# Substitutions in a minibinder against killer cell lectin-like receptor subfamily F member 1

The target was killer cell lectin-like receptor subfamily F member 1 from Percomorphaceae, possibly a single domain of it.

Target sequence: MMWSLLFMSLISLMLIPENRTWLDSLIYCRDHNMDLAYIHDNETQVWAELELQNSTSPFVWLGLHYTCTLGFWFWVGGHPLQYKNWDPNEKGANECDMSVAINKDNQYWYSKPDNETFNFMCII

Starting binder sequence: MDEDLKNVTEKQRRIIAKLVKELYGDDGNAELYYRAALVVAAVVSAKSEEEREKLRKKLLKILRLLPKKLVEKIAKIAERFLEKIQ

A model of the two together, with the target as the first chain:
């Protein structure tokens, strides 16, 4: 009971089980007064892992974006990028306009081209 | 990245860095503001109108991704930068 209430009070992540490009996912979240999910600490990562169980795609979009123009990764919601959960073998962006998708099976972060379509996660 | 910023001078970089620190130095997004403002400097320093328009489009694409509050902070830095190079 106490842990269930704690989980409910901390749950702000919502998986949307529709496959969309990264940009369409961002628009969807913002049209619903949310944002693409950001993961700023290990606790948030654990909540995201629980929400991933509802996914119907092997990867799920997050709000971490890279563009060659800026030359670095940033959360589009404007949260500092400090916590990271990259797959150890991930080399980062190798094209312009890449974003992060979290893998359903191993929960690591991978860079993916923005035009791929996946389920996505919104955050309130 | 380096190609887009090739005409931005060290003096301009130093001015922008000081403005970011002065206005938003403790903001967790200072690096974002710095890098976005460097693109503004690249637009101003472009050597052709074709290059300027390309860089302007890249800047607008970035700004459309960001929350309005962050865009306002970037715009304030850009205003102060443009005033200083007048």
């Amino acid at each position: 009971m106490m842990w269930s209430l704690l989980f409910m009070s901390l749950i702000s992540l919502m998986l949307i089980p529709e496959n969309r490009t990264w940009l369409d996912s961002l628009i969807y979240c913002r049209d619903h007064n949310m944002d693409l999910a950001y993961i700023h600490d290990n606790e948030t990562q654990v909540w995201a892992e629980l929400e991933l169980q509802n996914s119907t795609s092997p990867f799920v979009w997050l709000g971490l974006h890279y563009t060659c123009t800026l030359g670095f990764w940033f959360w589009v919601g404007g949260h500092p990028l400090q916590y990271k959960n990259w797959d150890p073998n991930e080399k980062g962006a190798n094209e312009c306009d890449m974003s992060v998708a979290i893998n359903k099976d191993n929960q690591y972060w991978y860079s993916k081209p923005d035009n791929e379509t996946f389920n996505f996660m919104c955050i309130i | 990245m380096d190609e887009d910023l090739k005409n931005v001078t060290e003096k301009q970089r130093r001015i922008i860095a000081k403005l970011v620190k002065e206005l938003y130095g403790d903001d967790g997004n200072a690096e974002l503001y710095y890098r976005a403002a460097l693109v503004v400097a690249a637009v101003v320093s472009a050597k052709s109108e074709e290059e300027r328009e390309k860089l302007r489009k890249k800047l607008l694409k970035i700004l459309r991704l960001l929350p309005k509050k962050l865009v306002e902070k970037i715009a304030k830095i850009a205003e102060r930068f443009l005033e200083k190079i007048q």

All structures and binding changes described here were predicted by computer, and none was observed experimentally.

## p.Leu32Val and p.Leu70Met

The mutant combining p.Leu32Val and p.Leu70Met ranked far lower than the starting design, which remained the current lead. Binder Leu32, in helix 2, had rested against target Phe72 and Phe74, and binder Leu70, in helix 4, against target Gly78. The mutant could not be placed confidently on the target. Valine may have been too short to reach the aromatic rings, but the substitutions were not separated.

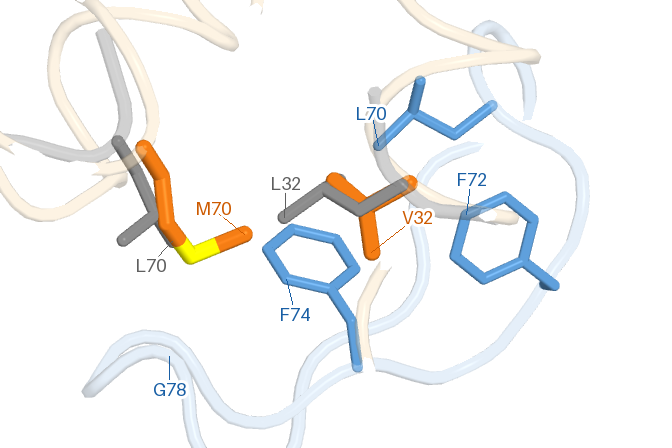
Substitutions p.Leu32Val and p.Leu70Met, with old side chains in gray, new ones in orange, and target Leu70, Phe72, Phe74 and Gly78 in blue. Only one of the repeated predictions is pictured each time, with dashes for its possible hydrogen bonds; the text goes by what most predictions agree on, which may be fewer bonds.

## p.Pro67Thr

With p.Pro67Thr, the design ranked higher and became the current lead. This binder loop position touched target Gly77 both before and after, while binder Arg35 gained a hydrogen bond to the backbone of target Gly71. Removing proline's rigid ring may have let the binder settle slightly differently.

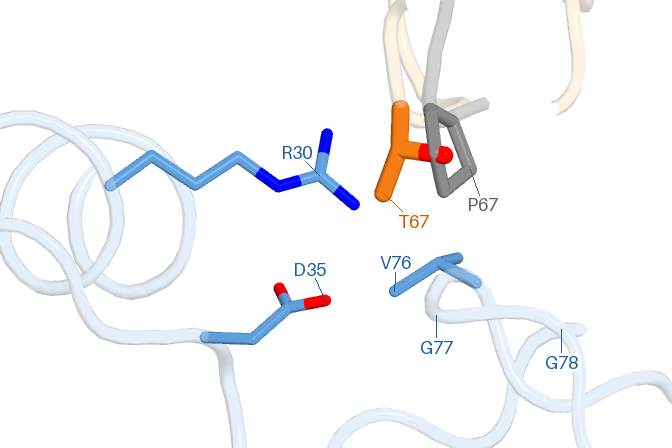
Substitution p.Pro67Thr near target Arg30, Asp35, Val76, Gly77 and Gly78.

## p.Leu32Ala

On its own, p.Leu32Ala ranked far lower than the current lead and was discarded. No reliable binding arrangement emerged. Alanine's methyl group presumably could not fill the space leucine had occupied against target Phe72 and Phe74, suggesting that this hydrophobic contact anchored helix 2.

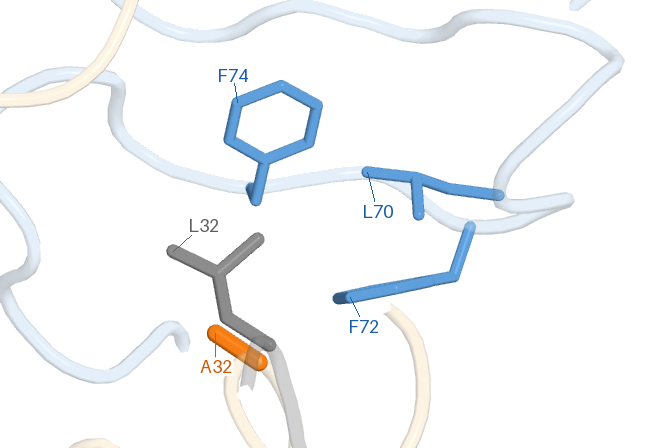
Substitution p.Leu32Ala beside target Leu70, Phe72 and Phe74.

## p.Arg35Met and p.Lys61Met

Together, p.Arg35Met and p.Lys61Met ranked far lower, leaving the current lead in place. Binder Arg35, in helix 2, had hydrogen-bonded to the backbone of target Leu70 and Gly71 while lying against Leu70 and Phe72. Methionine kept only the Phe72 contact. In helix 3, binder Lys61 lost its salt bridge to target Asp97. Methionine has neither a positive charge nor a side-chain hydrogen-bond donor, so either loss could have been costly.

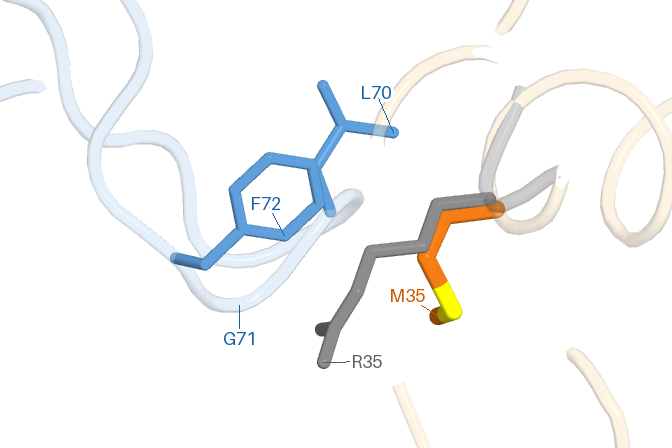
Substitution p.Arg35Met beside target Leu70, Gly71 and Phe72.

## p.Leu32Phe and p.Leu66Met

The mutant carrying p.Leu32Phe and p.Leu66Met was rejected after ranking far lower. Both binder leucines had touched target Phe74, Leu32 from helix 2 and Leu66 from a loop, and the mutant's placement was uncertain. Both replacements were hydrophobic, so shape probably mattered here, although neither could be blamed individually.

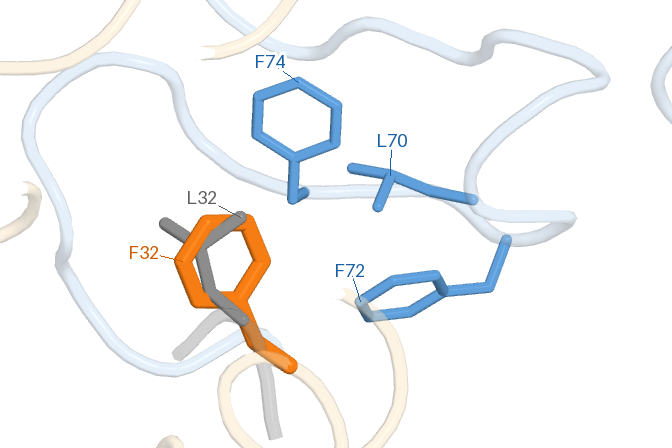
Substitution p.Leu32Phe beside target Leu70, Phe72 and Phe74.

## p.Lys58Arg and p.Leu66Ala

Pairing p.Lys58Arg with p.Leu66Ala also ranked far lower and was not kept. Binder Lys58, in helix 3, had only grazed target Thr69, whereas binder Leu66 had leaned on target Phe74. No dependable complex was predicted. Since arginine preserved the charge, shortening Leu66 seemed the likelier cause, though it was not tested alone.

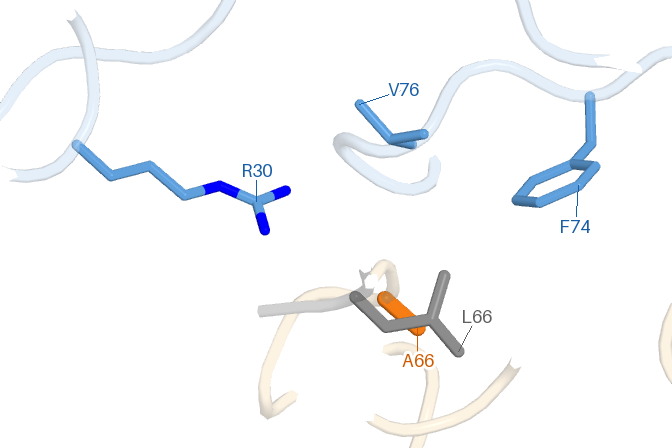
Substitution p.Leu66Ala near target Arg30, Phe74 and Val76.

## p.Arg64Glu

The charge reversal p.Arg64Glu ranked far lower, and the current lead stood. Binder Arg64, in helix 3, had made only marginal contact with target Arg30, yet the mutant had no trustworthy position on the target. The contacts did not explain so large an effect.

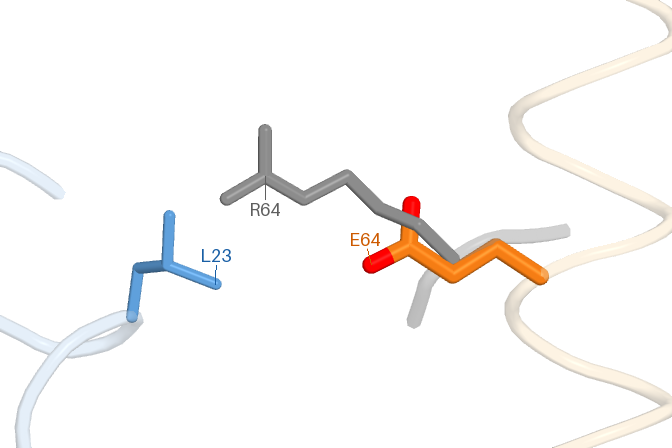
Substitution p.Arg64Glu near target Leu23, with the mutant laid onto the earlier design's pose.

## p.Asn29Ser and p.Leu65Ile

The combination of p.Asn29Ser and p.Leu65Ile ranked higher, and both joined p.Pro67Thr in the current lead. At binder loop position 29, serine touched target Gly78 and hydrogen-bonded to its backbone, just as asparagine had. In helix 3, Ile65 retained leucine's contacts with target Trp22 and His65 and its backbone hydrogen bond to target Arg30, and also reached Leu26, Phe74 and Val76. Binder Leu70 gained contact with target Gly77. Isoleucine, which branches nearer the backbone, may have fitted this largely hydrophobic patch more closely.

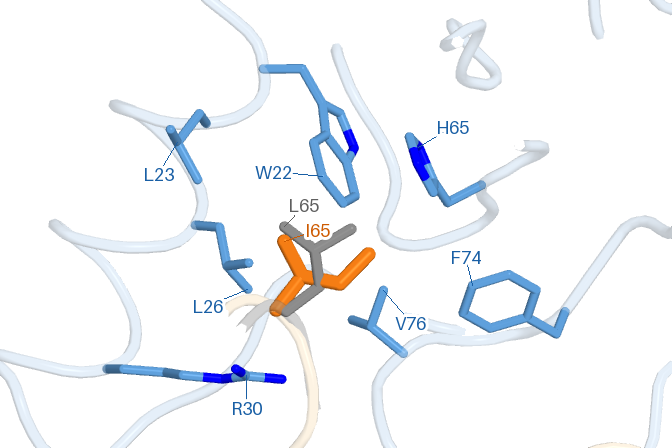
Substitution p.Leu65Ile among target Trp22, Leu23, Leu26, Arg30, His65, Phe74 and Val76.

## p.Leu70Phe

Introducing p.Leu70Phe gave a mutant that ranked far lower and was set aside. Phenylalanine in helix 4 still covered target Gly77 and Gly78, and binder Thr67 gained contact with Gly77. However, binder Met1 lost contact with target Thr69, Ser29 no longer nestled against target Gly78, and Arg35 lost its bond to target Gly71. The bulky ring may have nudged the binder out of position.

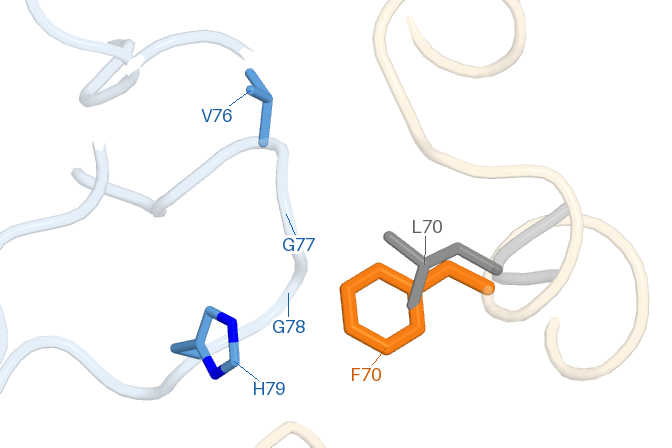
Substitution p.Leu70Phe beside target Val76, Gly77, Gly78 and His79.

## p.Ile62Val

The mutant with p.Ile62Val ranked higher and took over as the current lead. Valine in helix 3 lay against target Thr69 and Leu70, as isoleucine had, so the contacts did not account for the gain. A side chain one carbon smaller may simply have sat more comfortably against this target loop.

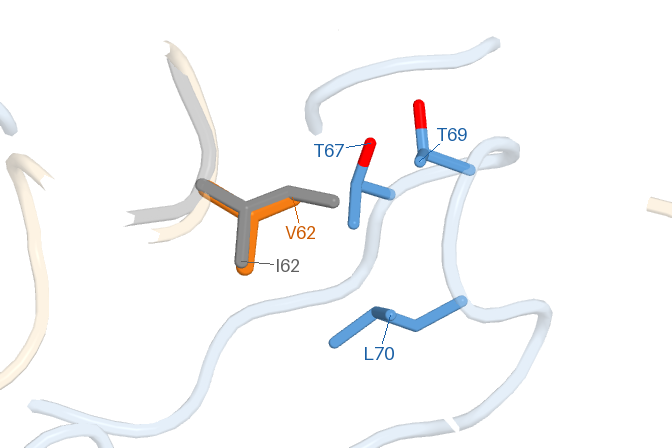
Substitution p.Ile62Val beside target Thr67, Thr69 and Leu70.

## p.Lys58Leu and p.Ile65His

Made together in helix 3, p.Lys58Leu and p.Ile65His ranked far lower and were dropped. The complex could not be modelled with confidence. Binder Lys58 had merely brushed target Thr69, while Ile65 had filled the patch around target Trp22, Leu26, Phe74 and Val76. A polar histidine ring would plausibly suit that site poorly, but its effect was not isolated.

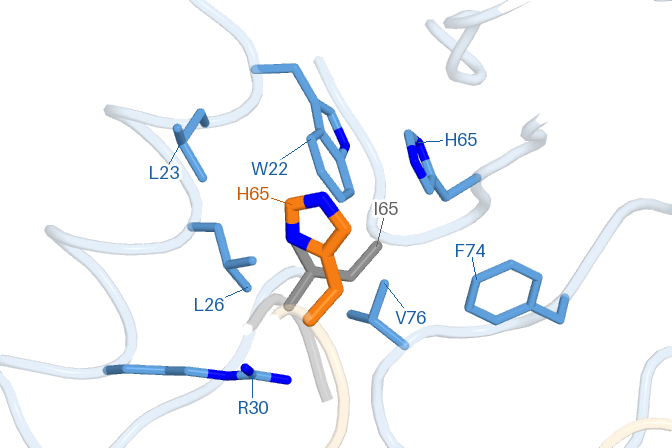
Substitution p.Ile65His among target Trp22, Leu23, Leu26, Arg30, His65, Phe74 and Val76.

## p.Glu10Pro

With p.Glu10Pro, the mutant ranked about level with the current lead, which was retained. Neither residue at this helix 1 position made lasting contact with the target. The backbone hydrogen bond from binder Leu66 to target Arg30 disappeared without evident cost. Proline often disrupts helices, but this position away from the interface appeared to tolerate it.

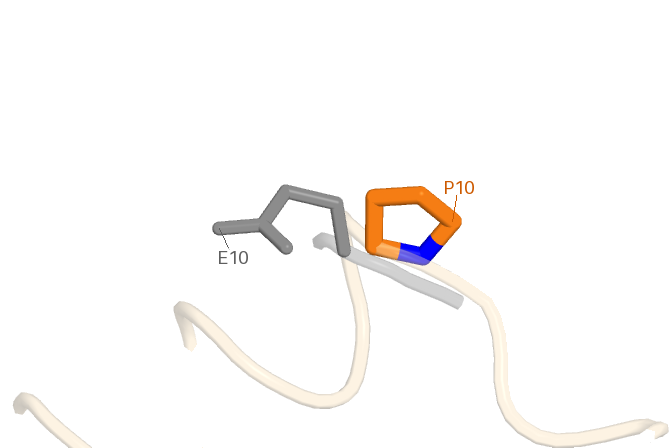
Substitution p.Glu10Pro, with no target residue close enough to be drawn.

## p.Thr67Gln

The loop substitution p.Thr67Gln ranked far lower and was not adopted. Binder Thr67 had been skimming target Arg30, Asp35, Val76 and Gly77. Glutamine pressed against Gly77 and formed a hydrogen bond to Asp35. Meanwhile, hydrogen bonds were lost from binder Met1 to target Cys68, from binder Arg35 to target Gly71, and from binder Leu66 to target Arg30. Accommodating the longer side chain apparently cost more than its new bond returned.

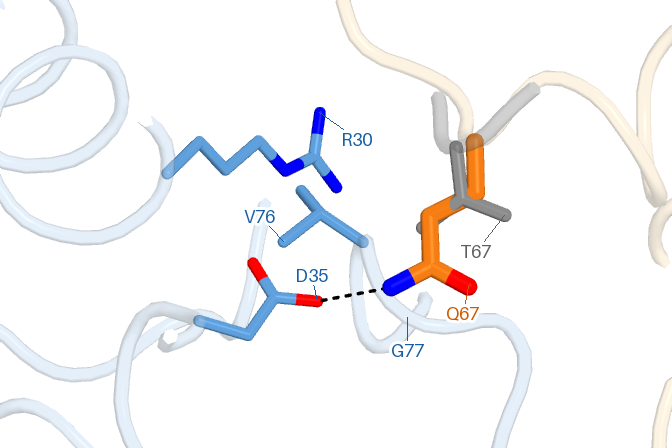
Substitution p.Thr67Gln near target Arg30, Asp35, Val76 and Gly77.

## p.Val62Tyr

Far lower was where p.Val62Tyr ranked, so the current lead kept its valine. That residue had fitted against target Thr69 and Leu70, whereas the tyrosine mutant found no convincing placement. An aromatic ring was probably too large for a site where valine had already outranked isoleucine.

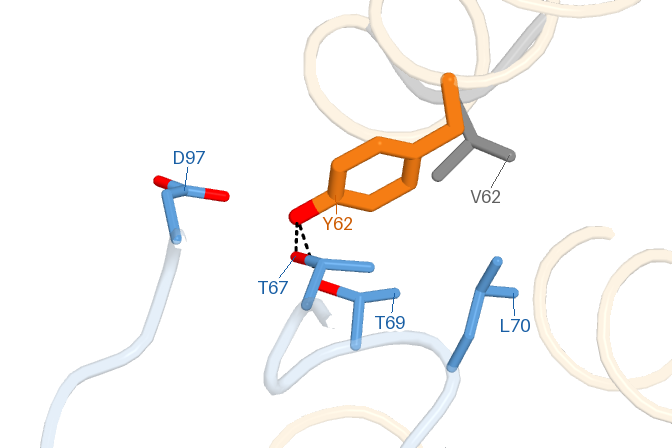
Substitution p.Val62Tyr near target Thr67, Thr69, Leu70 and Asp97.

## p.Ser29Asn

The reversion p.Ser29Asn ranked about the same, and serine was kept. Either residue in this binder loop touched target Gly78 and hydrogen-bonded to its backbone, and binder Thr67 gained contact with target Gly77 in the mutant. The result suggested that p.Leu65Ile had supplied most of the earlier paired improvement.

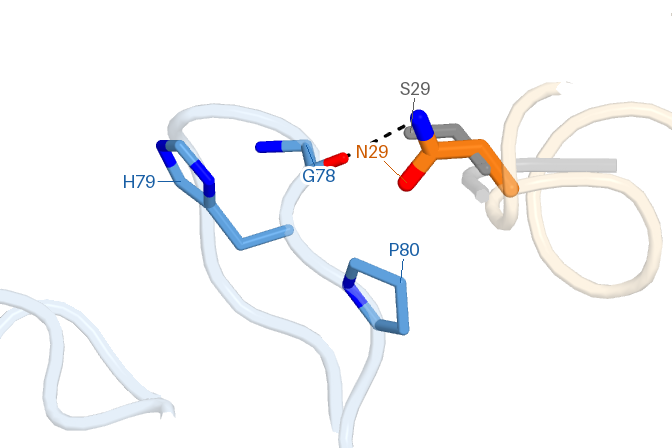
Substitution p.Ser29Asn beside target Gly78, His79 and Pro80.

## p.Glu31Ala

Shortening a helix 2 side chain with p.Glu31Ala ranked far lower, and the current lead was unchanged. Binder Glu31 had lain along target Phe72, which alanine scarcely reached. Hydrogen bonds from binder Met1, Arg35 and Leu66 to target Cys68, Gly71 and Arg30, respectively, also vanished. Despite its charged tip, glutamate has a nonpolar stem, which may have steadied the binder against the ring.

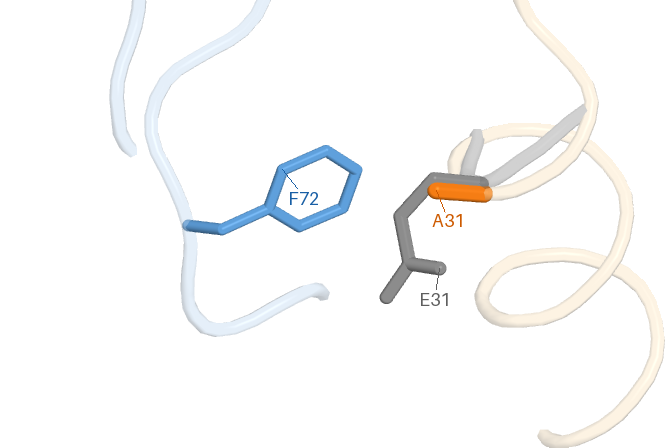
Substitution p.Glu31Ala beside target Phe72.

## p.Ala36Thr and p.Leu70Asp

The pair p.Ala36Thr and p.Leu70Asp ranked roughly even with the current lead and was not carried forward. Binder position 36, in helix 2, only grazed target Leu70 with either residue. In helix 4, aspartate gave up leucine's contacts with target Gly77 and Gly78 except for a faint touch on Gly78. Binder Thr67 gained contact with Gly77, while Met1 lost its bond to target Cys68 and Ser29 its close fit against Gly78. Unless threonine compensated, hydrophobic contact from binder position 70 seemed dispensable.

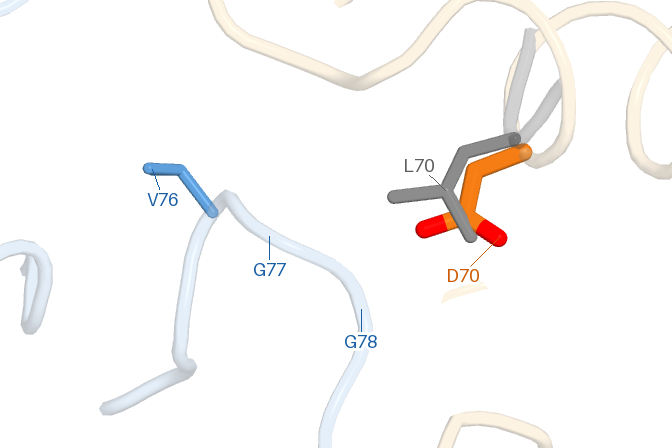
Substitution p.Leu70Asp near target Val76, Gly77 and Gly78.

## p.Val62His

The p.Val62His mutant ranked far lower and did not replace the current lead. Histidine kept valine's contacts with target Thr69 and Leu70, reached target Thr67 and hydrogen-bonded to Thr69, as did binder Asp4. Binder Arg35, however, lost its bond to target Gly71. As with tyrosine, the ring probably crowded the site, and the added contacts did not make up for it.

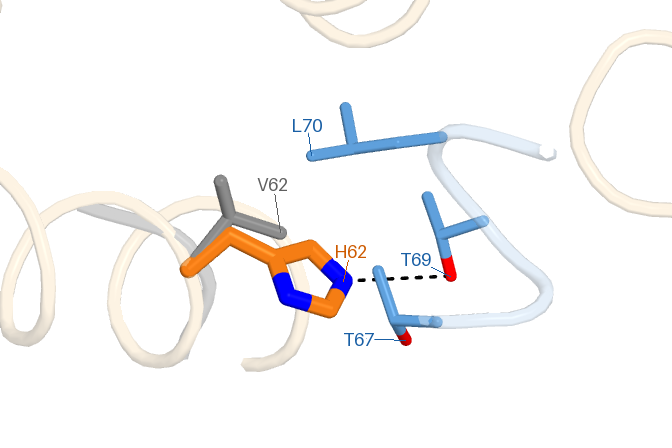
Substitution p.Val62His beside target Thr67, Thr69 and Leu70.

## p.Lys58Ala and p.Leu66Trp

Combining p.Lys58Ala with p.Leu66Trp ranked far lower, so neither was retained. Binder Ala58 settled against target Thr69. Trp66 kept the contact with target Phe74 and reached target Leu70, but lost leucine's backbone hydrogen bond to target Arg30. Binder Arg35 lost its contact with target Leu70 and its bond to Gly71, and Ser29 loosened from target Gly78. Tryptophan may have displaced Arg35, though the pairing left the cause uncertain.

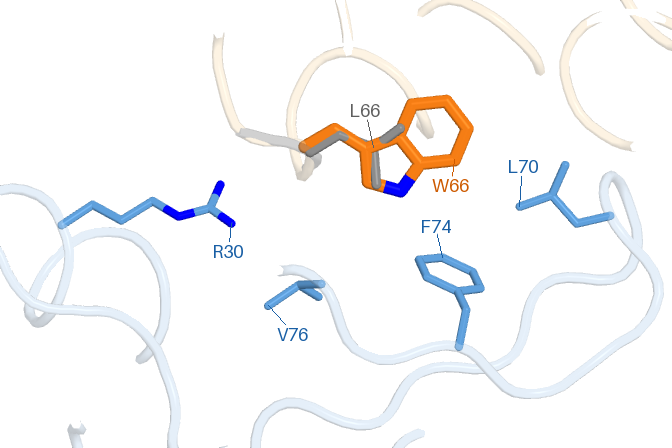
Substitution p.Leu66Trp near target Arg30, Leu70, Phe74 and Val76.

## What the predictions favored

The best design carried p.Asn29Ser, p.Ile62Val, p.Leu65Ile and p.Pro67Thr. It ranked far higher than the starting design, and its interface was predicted with confidence.

Final binder sequence: MDEDLKNVTEKQRRIIAKLVKELYGDDGSAELYYRAALVVAAVVSAKSEEEREKLRKKLLKVLRILTKKLVEKIAKIAERFLEKIQ

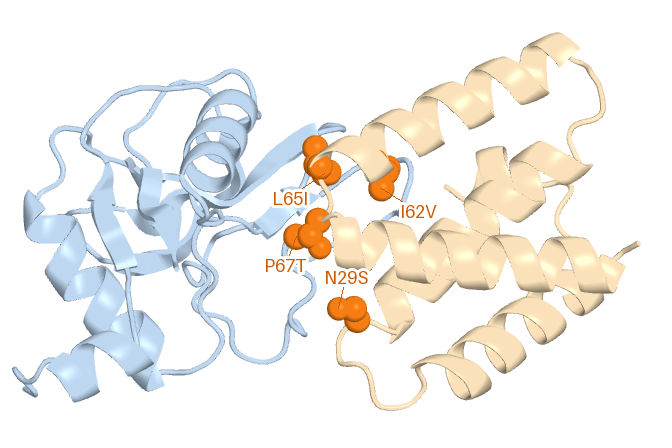
The whole final complex, with the target in pale blue, the binder in pale orange and side chains that differ from the start as orange spheres.

The predictions favored closely fitted aliphatic side chains at the heart of the interface: binder Leu32 against target Phe72 and Phe74, a compact Val62 against target Thr69 and Leu70, and Ile65 in the patch formed by target Trp22, Leu26, His65, Phe74 and Val76. Binder Leu66 against target Phe74 also appeared worth keeping, although it was only changed in pairs.

Around these, the modelled interface favored binder Arg35 bonding to the backbone of target Leu70 and Gly71, and Lys61 pairing with target Asp97, two residues tested only together. It also favored Glu31 lying along target Phe72, a small threonine at binder position 67, and serine or asparagine at position 29 to bond with target Gly78.

The predictions argued against shortening binder residues 31 and 32, reversing the charge at 64, placing rings at 62 or 70, and lengthening 67 to glutamine. Extra contacts from a larger side chain were no guarantee of better predicted binding, and such mutants repeatedly lost the hydrogen bond between binder Arg35 and target Gly71.